# Fitting a nanobody to a YbbR-like protein

The site on this YbbR-like protein from Desulfobacterales poses a mixed chemical problem: it combines strand backbone that needs hydrogen-bond partners, greasy side chains that need cover, and charged groups that favor water. A nanobody has to accommodate all three. Every structure and binding outcome here comes from a model, not from a measurement.

Target sequence: MLQGNLQKFADIRPKRIILRGSPGQTIKAQVEITPRIKYPFKIISAMATQRKYIKFSIADAKKSNSGSYVLTVENLKKEIGRYNDVIYLKTDSKLRPAIPIYVIGNILSIPSNREK

Starting nanobody: QVQLVESGGGLVQAGGSLRLSCAASGRTDNIRAMGWFRQAQGKEREFVATIRLSSGRTYYTNSVKGRFTISRDDATNTVYLQMNSLKPEDTAIYYCAALEGELVVPVVRPNYYDYWGQGTQVTVSS

The two are predicted to dock like this:
Amino acid sequence: MLQGNLQKFADIRPKRIILRGSPGQTIKAQVEITPRIKYPFKIISAMATQRKYIKFSIADAKKSNSGSYVLTVENLKKEIGRYNDVIYLKTDSKLRPAIPIYVIGNILSIPSNREK
Amino acid sequence: QVQLVESGGGLVQAGGSLRLSCAASGRTDNIRAMGWFRQAQGKEREFVATIRLSSGRTYYTNSVKGRFTISRDDATNTVYLQMNSLKPEDTAIYYCAALEGELVVPVVRPNYYDYWGQGTQVTVSS
Repeated sequence: MLQGNLQKFADIRPKRIILRGSPGQTIKAQVEITPRIKYPFKIISAMATQRKYIKFSIADAKKSNSGSYVLTVENLKKEIGRYNDVIYLKTDSKLRPAIPIYVIGNILSIPSNREK
Repeated sequence: QVQLVESGGGLVQAGGSLRLSCAASGRTDNIRAMGWFRQAQGKEREFVATIRLSSGRTYYTNSVKGRFTISRDDATNTVYLQMNSLKPEDTAIYYCAALEGELVVPVVRPNYYDYWGQGTQVTVSS
């Protein structure tokens, strides 16, 4: 299944998770997932493919007719570098059993000599 | 790959007890829930009991509350179903199931689960 077809089944905002910052900083981002009314589904569980540089949590957004979910992702990388990961959301939908949420990490140093 | 192996089924008279065991092996580090489902002849597979492995929280279908207890050996990936005060309507094939990933909802439906055992027959005679 392709990224473009995903909008048919769910509103995902933002479309990907970008974790940008410096080593030692707490770097978090959130995405909200809302099933389209035409294609209702529940998110059952979530699992990251690489699991090395991120931790995450997901919960339904309480008490809205939208049935939204909030996915919060935090960077665990301690060194400068870039990484990618995918968090697969398992659903109870036969039409869309899995929803990929792409994660991009970009951990950069602050130039220390230029601050003086 | 996760493999689930059930044991402990058999024939018992009404009012009796059985203890089912389910041993999980393979790549079990992402398993977060395990549970028991049952299927009587001619019926759909139905939820019996589930346990969340991190918290130990349990859920039971109403017809077995007070009679069945799901538990886990914290040292192993083995879950148990202690079945007391058995009734003829408890007759079914009992299946162990396991679910991977961080859980969002109560996991009481068969289609939520990733891995299944082969089943063990429980027959309760009147």

Numbering runs sequentially along each chain, not by an antibody scheme. All changes are in the binder and are made on the running best.

## Round 1: V107I and Y112Q

In CDR3, Val107 grazes target Ile44, while Tyr112 rests against Ile44 and makes a backbone hydrogen bond to target Lys90. Predicted binding after both changes is weaker.

The variant has no reliable placement on the target. Losing the ring over Ile44 may be responsible, but the two changes can't be separated.

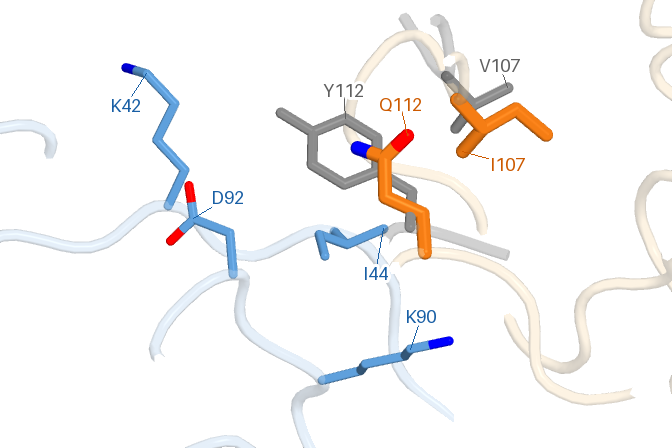
Y112Q and V107I near target Lys42, Ile44, Lys90 and Asp92, with old side chains gray, new ones orange and target residues blue. In every panel, a dashed line is a polar contact in that particular model; a bond that most other predictions lack is treated as absent in the text.

## Round 2: I31T and S55G

Neither Ile31 in CDR1 nor Ser55 in CDR2 touches the target consistently. With both changes, modelled binding appears enhanced, and they carry forward.

The new residues also stay clear of the target, and binder Val104 loses contact with target Ser45. The contacts don't explain the gain.

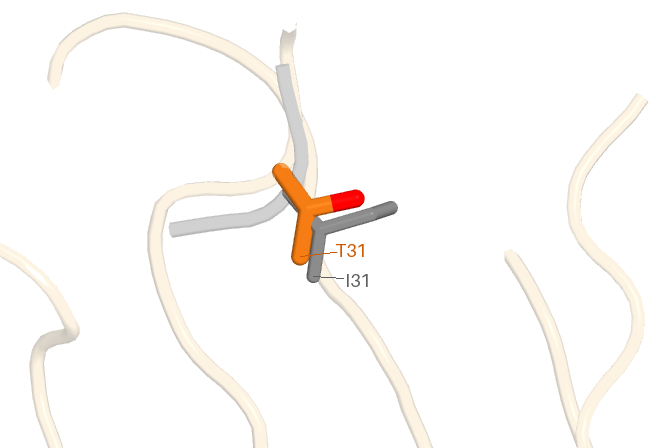
I31T, with no target residue near enough to draw.

## Round 3: G101Y

Gly101 in CDR3 skims target Ser45, Ala46 and Met47. The computed verdict on G101Y is strongly detrimental.

No dependable complex emerges. A large ring probably can't fit where the loop runs this close to the target strand.

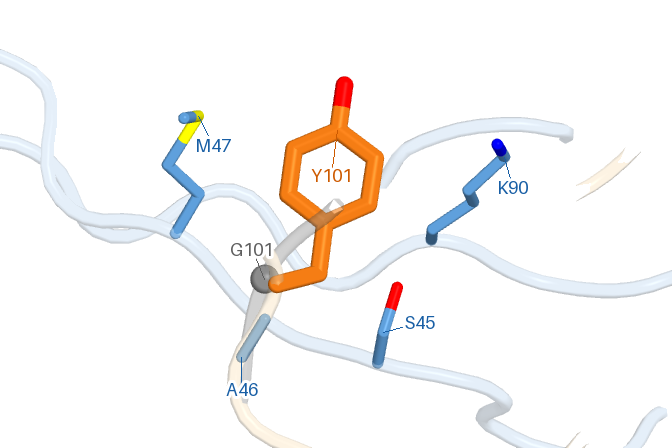
G101Y beside target Ser45, Ala46, Met47 and Lys90.

## Round 4: L103P and Y112F

Leu103 in CDR3 brushes target Ile44 and Ser45, and Tyr112 still meets Ile44 and Lys90. With these changes included, the binder is predicted to outbind the running best, so both stay.

Pro103 and Phe112 keep their predecessors' contacts. Binder Leu99 and Val104 gain contact with target Ser45, while binder Glu102 leaves target Phe56. Proline may stiffen the loop usefully, though neither change is tested alone.

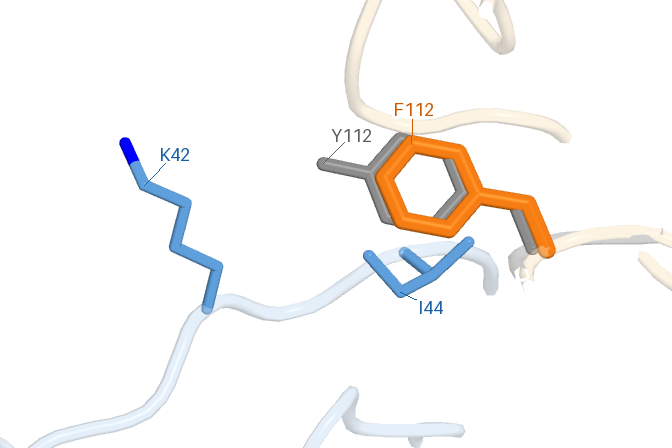
Y112F beside target Lys42 and Ile44.

## Round 5: E102I and V105F

In CDR3, Glu102 pairs backbone to backbone with target Ala46, and Val105 leans on target Ile44. The predicted hold on the target after these changes is much looser.

The model can't settle on a binding mode. Either greasy replacement might disturb the loop's alignment with the strand.

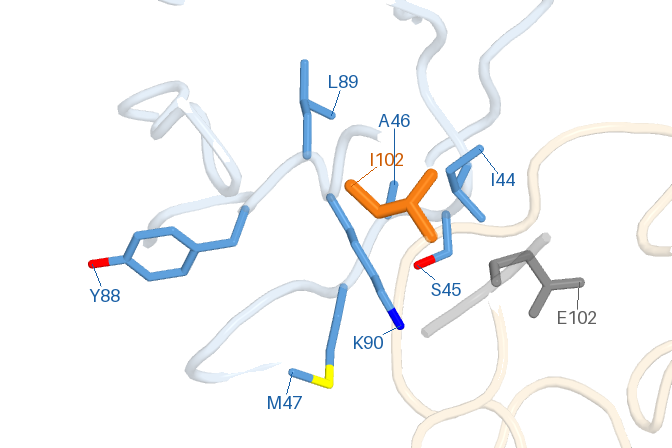
E102I, laid onto the earlier design's pose, near target Ile44, Ser45, Ala46, Met47, Lys90 and their neighbors.

## Round 6: G101Y and F112W

Gly101 lies lightly along target Ser45 to Met47, and Phe112 covers Ile44 while its backbone bonds to Lys90. This variant should bind far less avidly than the running best, by the model's estimate.

Its placement is uncertain. G101Y does similar damage alone, so we learn little about tryptophan.

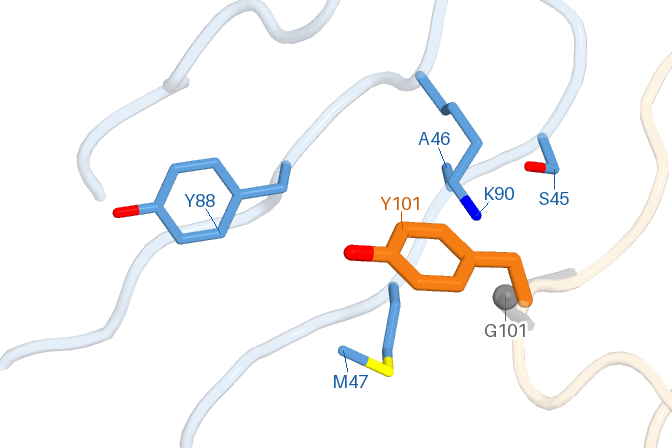
G101Y among target Ser45, Ala46, Met47, Tyr88 and Lys90.

## Round 7: G101S and D114L

Gly101 skims the same strand, and Asp114 in CDR3 forms a salt bridge with target Lys90. Binding after these changes is predicted to be weaker.

Ser101 fits, hydrogen-bonding to target Ser45 and touching Met47, but Leu114 makes no lasting contact. Binder Glu100 gains a salt bridge to target Arg51, and binder Asn30 loses Met47 and Arg51, among other shifts. The missing Lys90 bridge plausibly contributes, although serine isn't cleared.

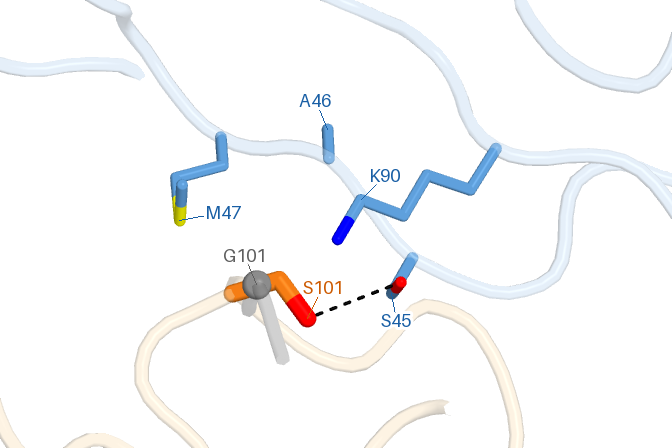
G101S beside target Ser45, Ala46, Met47 and Lys90.

## Round 8: P103F and D114V

Pro103 just reaches target Ile44 and Ser45, and Asp114 pairs with Lys90. With both replaced, computed binding appears greatly diminished.

No convincing complex forms. The variant gives up both proline's backbone restraint and a complementary charge, and either could matter.

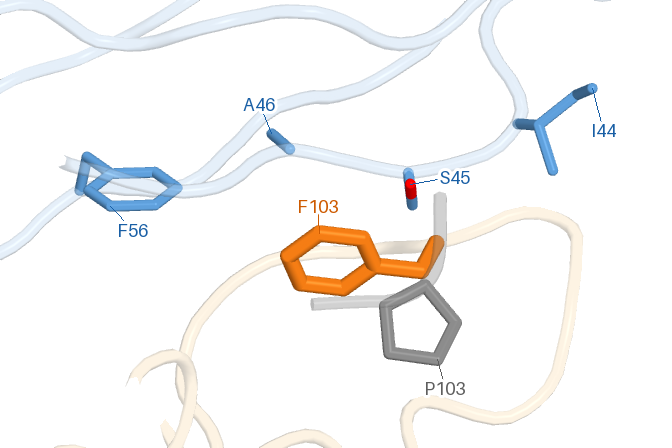
P103F near target Ile44, Ser45, Ala46 and Phe56.

## Round 9: V105P

Val105 sits against target Ile44. The model judges V105P beneficial, and it joins the running best.

Pro105 lightly touches target Ile58, Ala59 and Asp60 instead. Binder Val104 gains Ala59 and Glu102 regains Phe56, so proline may shape the loop toward that second strand. The gain comes despite costs: Leu99 and Val104 leave Ser45, Phe112 loses its bond to Lys90, and binder Arg109 approaches the like-charged target Lys42.

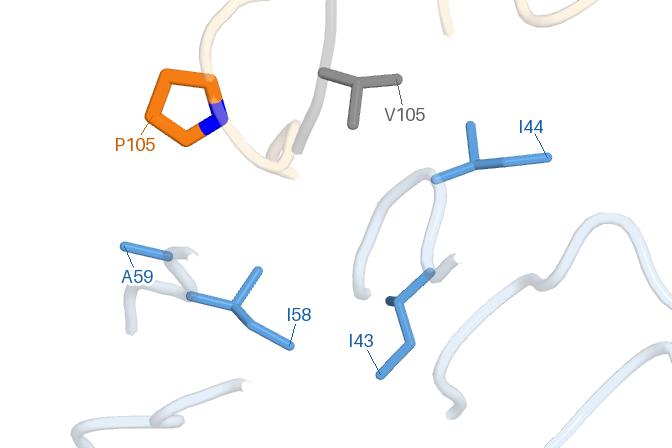
V105P near target Ile43, Ile44, Ile58 and Ala59.

## Round 10: L99Q and F112M

Leu99 in CDR3 grazes target Ile44 and Lys90, while Phe112 now lies against Lys42, Ile44 and Asp92. With these changes, the binder is expected to fall far short of the running best.

Gln99 only brushes Ser45, Met112 retains just Ile44, and binder Glu100 loses its backbone hydrogen bond to Ser45. Thinner nonpolar cover around Ile44 is a likely cause.

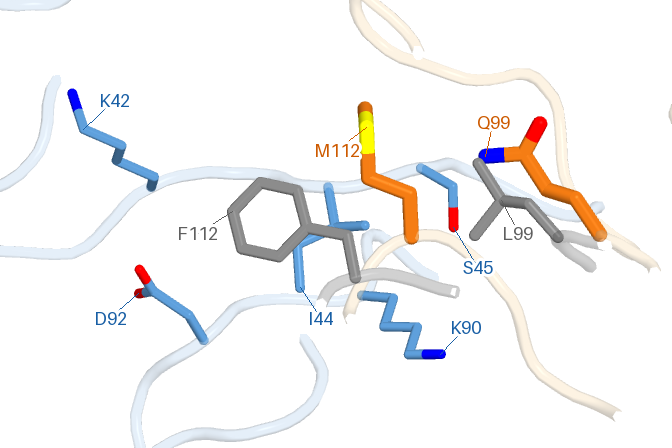
F112M and L99Q near target Lys42, Ile44, Ser45, Lys90 and Asp92.

## Round 11: E102T and V104A

Glu102 bonds to target Ala46 and touches Phe56. Val104 nestles among target Ile43, Ile44, Ile58, Ala59 and Tyr69, pairing its backbone with Ile44. The modelled hold after both changes is much looser.

The variant finds no trustworthy position. Alanine probably underfills valine's hydrophobic niche, though threonine may share the blame.

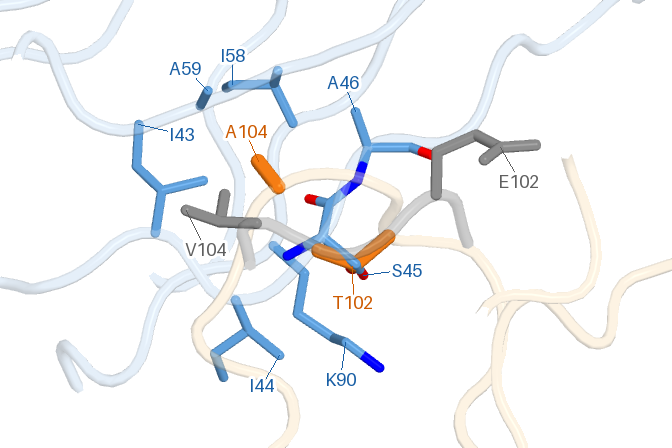
V104A and E102T, laid onto the earlier design's pose, near target Ile43 to Ala46, Ile58, Ala59 and Lys90.

## Round 12: E102Y

Glu102 holds target Ala46 through its backbone and lies against Phe56. With E102Y, the binder is predicted to bind much less avidly than the running best.

The model no longer places it with confidence. Tyrosine has the same backbone groups, so the side chain evidently matters, perhaps because glutamate can flex past Phe56 while keeping its charge in water.

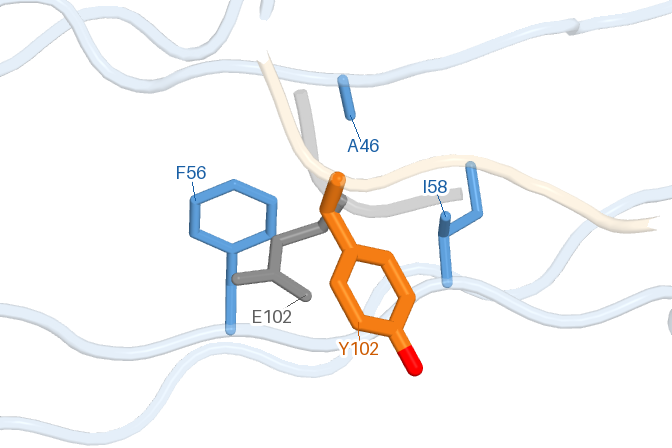
E102Y near target Ala46, Phe56 and Ile58.

## Round 13: R52N

Arg52 in CDR2 has no persistent contact with the target. Computed binding after R52N is stronger, and the change is kept.

Asn52 makes no regular contact either, but binder Leu99 settles onto target Ile44. Removing a positive charge might help near a site bearing lysines and arginine, though the contacts don't establish that.

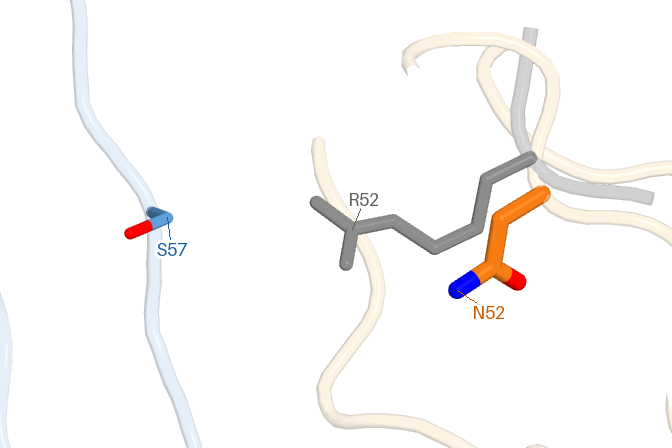
R52N with target Ser57.

## Round 14: P103I and V104I

Pro103 skims target Ile44, Ser45 and Ile58, and Val104 fills its niche beside Ile43 and Tyr69. With both changes, predicted binding appears sharply diminished.

There is no well-defined complex. The extra carbon at 104 may crowd the niche, or losing proline may relax the loop.

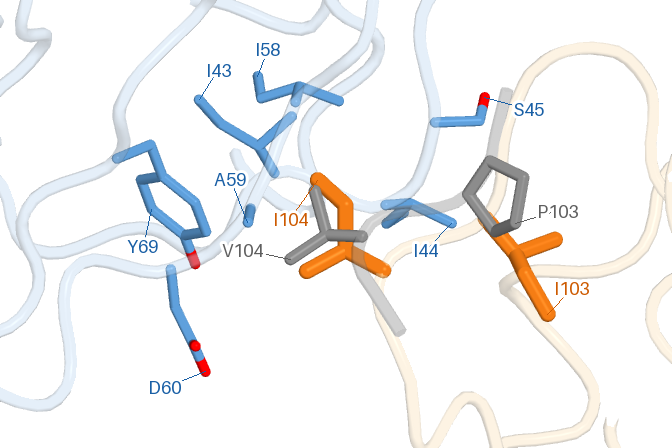
V104I and P103I near target Ile43, Ile44, Ser45, Ile58, Ala59, Asp60 and Tyr69.

## Round 15: P106R and F112Y

Pro106 in CDR3 makes no sustained target contact, and Phe112 meets Lys42, Ile44 and Asp92. The computed verdict is essentially inconsequential, so the running best stands.

Arg106 stays off the target. Tyr112 keeps Ile44 and Asp92, adds a hydrogen bond to Asp92 and drops Lys42, while Pro105 takes over Ala59 from Val104. Either ring seems adequate here.

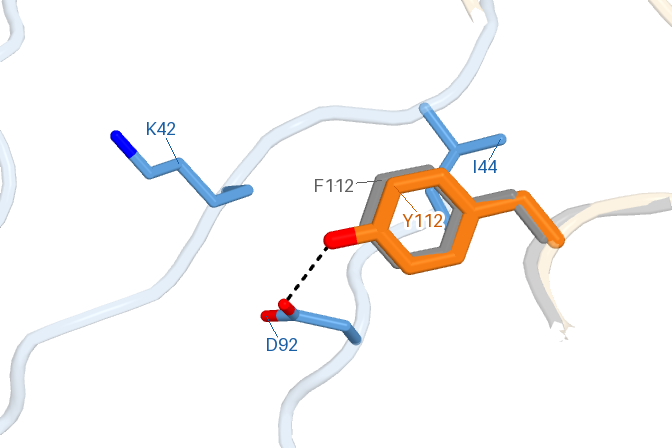
F112Y beside target Lys42, Ile44 and Asp92.

## Round 16: E102F and F112W

Glu102 contacts target Ala46 and Phe56, and Phe112 spans Lys42, Ile44 and Asp92. With these changes included, the binder is predicted to badly underperform the running best.

No credible arrangement emerges. A ring at 102 echoes round 12 and could suffice to explain this, leaving tryptophan's effect unresolved.

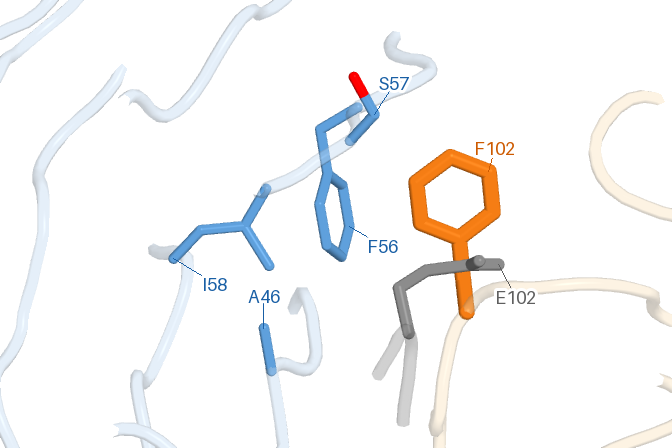
E102F near target Ala46, Phe56, Ser57 and Ile58.

## Round 17: L99Y and F112K

Leu99 and Phe112 both press against target Ile44, with Phe112 also reaching Lys42 and Asp92. The predicted hold after these changes is much looser.

The model can't position this variant reliably. Lys112 would bring positive charge near target Lys42 and Lys90, and Tyr99 may be too bulky.

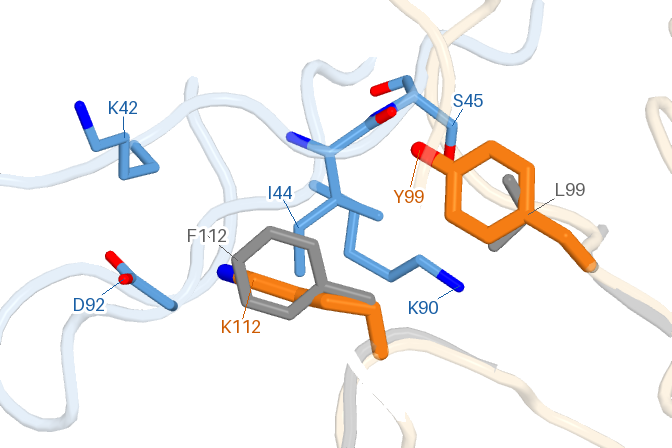
F112K and L99Y, laid onto the earlier design's pose, near target Lys42, Ile44, Ser45, Lys90 and Asp92.

## What this target wants

The best design overall comes from round 13 and carries I31T, R52N, S55G, L103P, V105P and Y112F. It is predicted to bind far better than the start, with a confidently modelled interface.

Final nanobody: QVQLVESGGGLVQAGGSLRLSCAASGRTDNTRAMGWFRQAQGKEREFVATINLSGGRTYYTNSVKGRFTISRDDATNTVYLQMNSLKPEDTAIYYCAALEGEPVPPVVRPNFYDYWGQGTQVTVSS

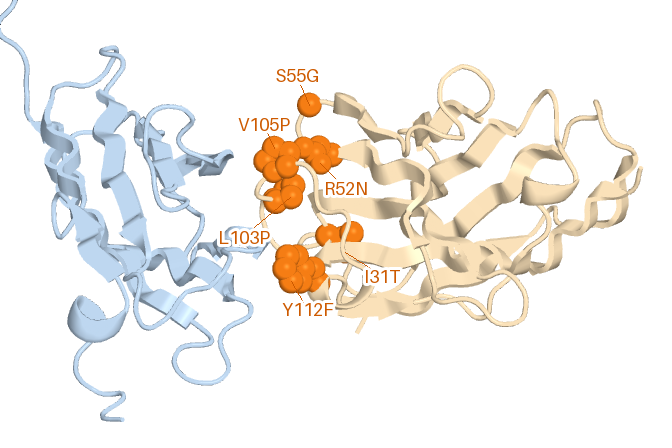
The final complex, with the target pale blue, the binder pale orange and side chains that differ from the start as orange spheres.

The predictions favor a CDR3 that follows the target strand, with binder Glu100, Glu102 and Val104 making backbone hydrogen bonds to target Ser45, Ala46 and Ile44, respectively. They favor valine at 104 for the hydrophobic niche, leucine at 99 and phenylalanine or tyrosine at 112 over target Ile44, and glutamate at 102. Glycine suits 101, and proline suits 105 and probably 103.

Around that core, the modelled interface uses complementary polar groups: binder Asp114 pairs with target Lys90, Asp29 pairs with target Arg51, and Asn30 touches Met47 while hydrogen-bonding to Arg51. Away from direct contact, asparagine is favored over arginine at 52.

The clearest thing to avoid is tyrosine at 101 or 102, each predicted to be very costly alone. Other replacements at 102, resizing Val104, replacing Leu99 or Pro103, and removing the ring at 112 or the acid at 114 also look unfavorable, but that evidence comes only from paired changes.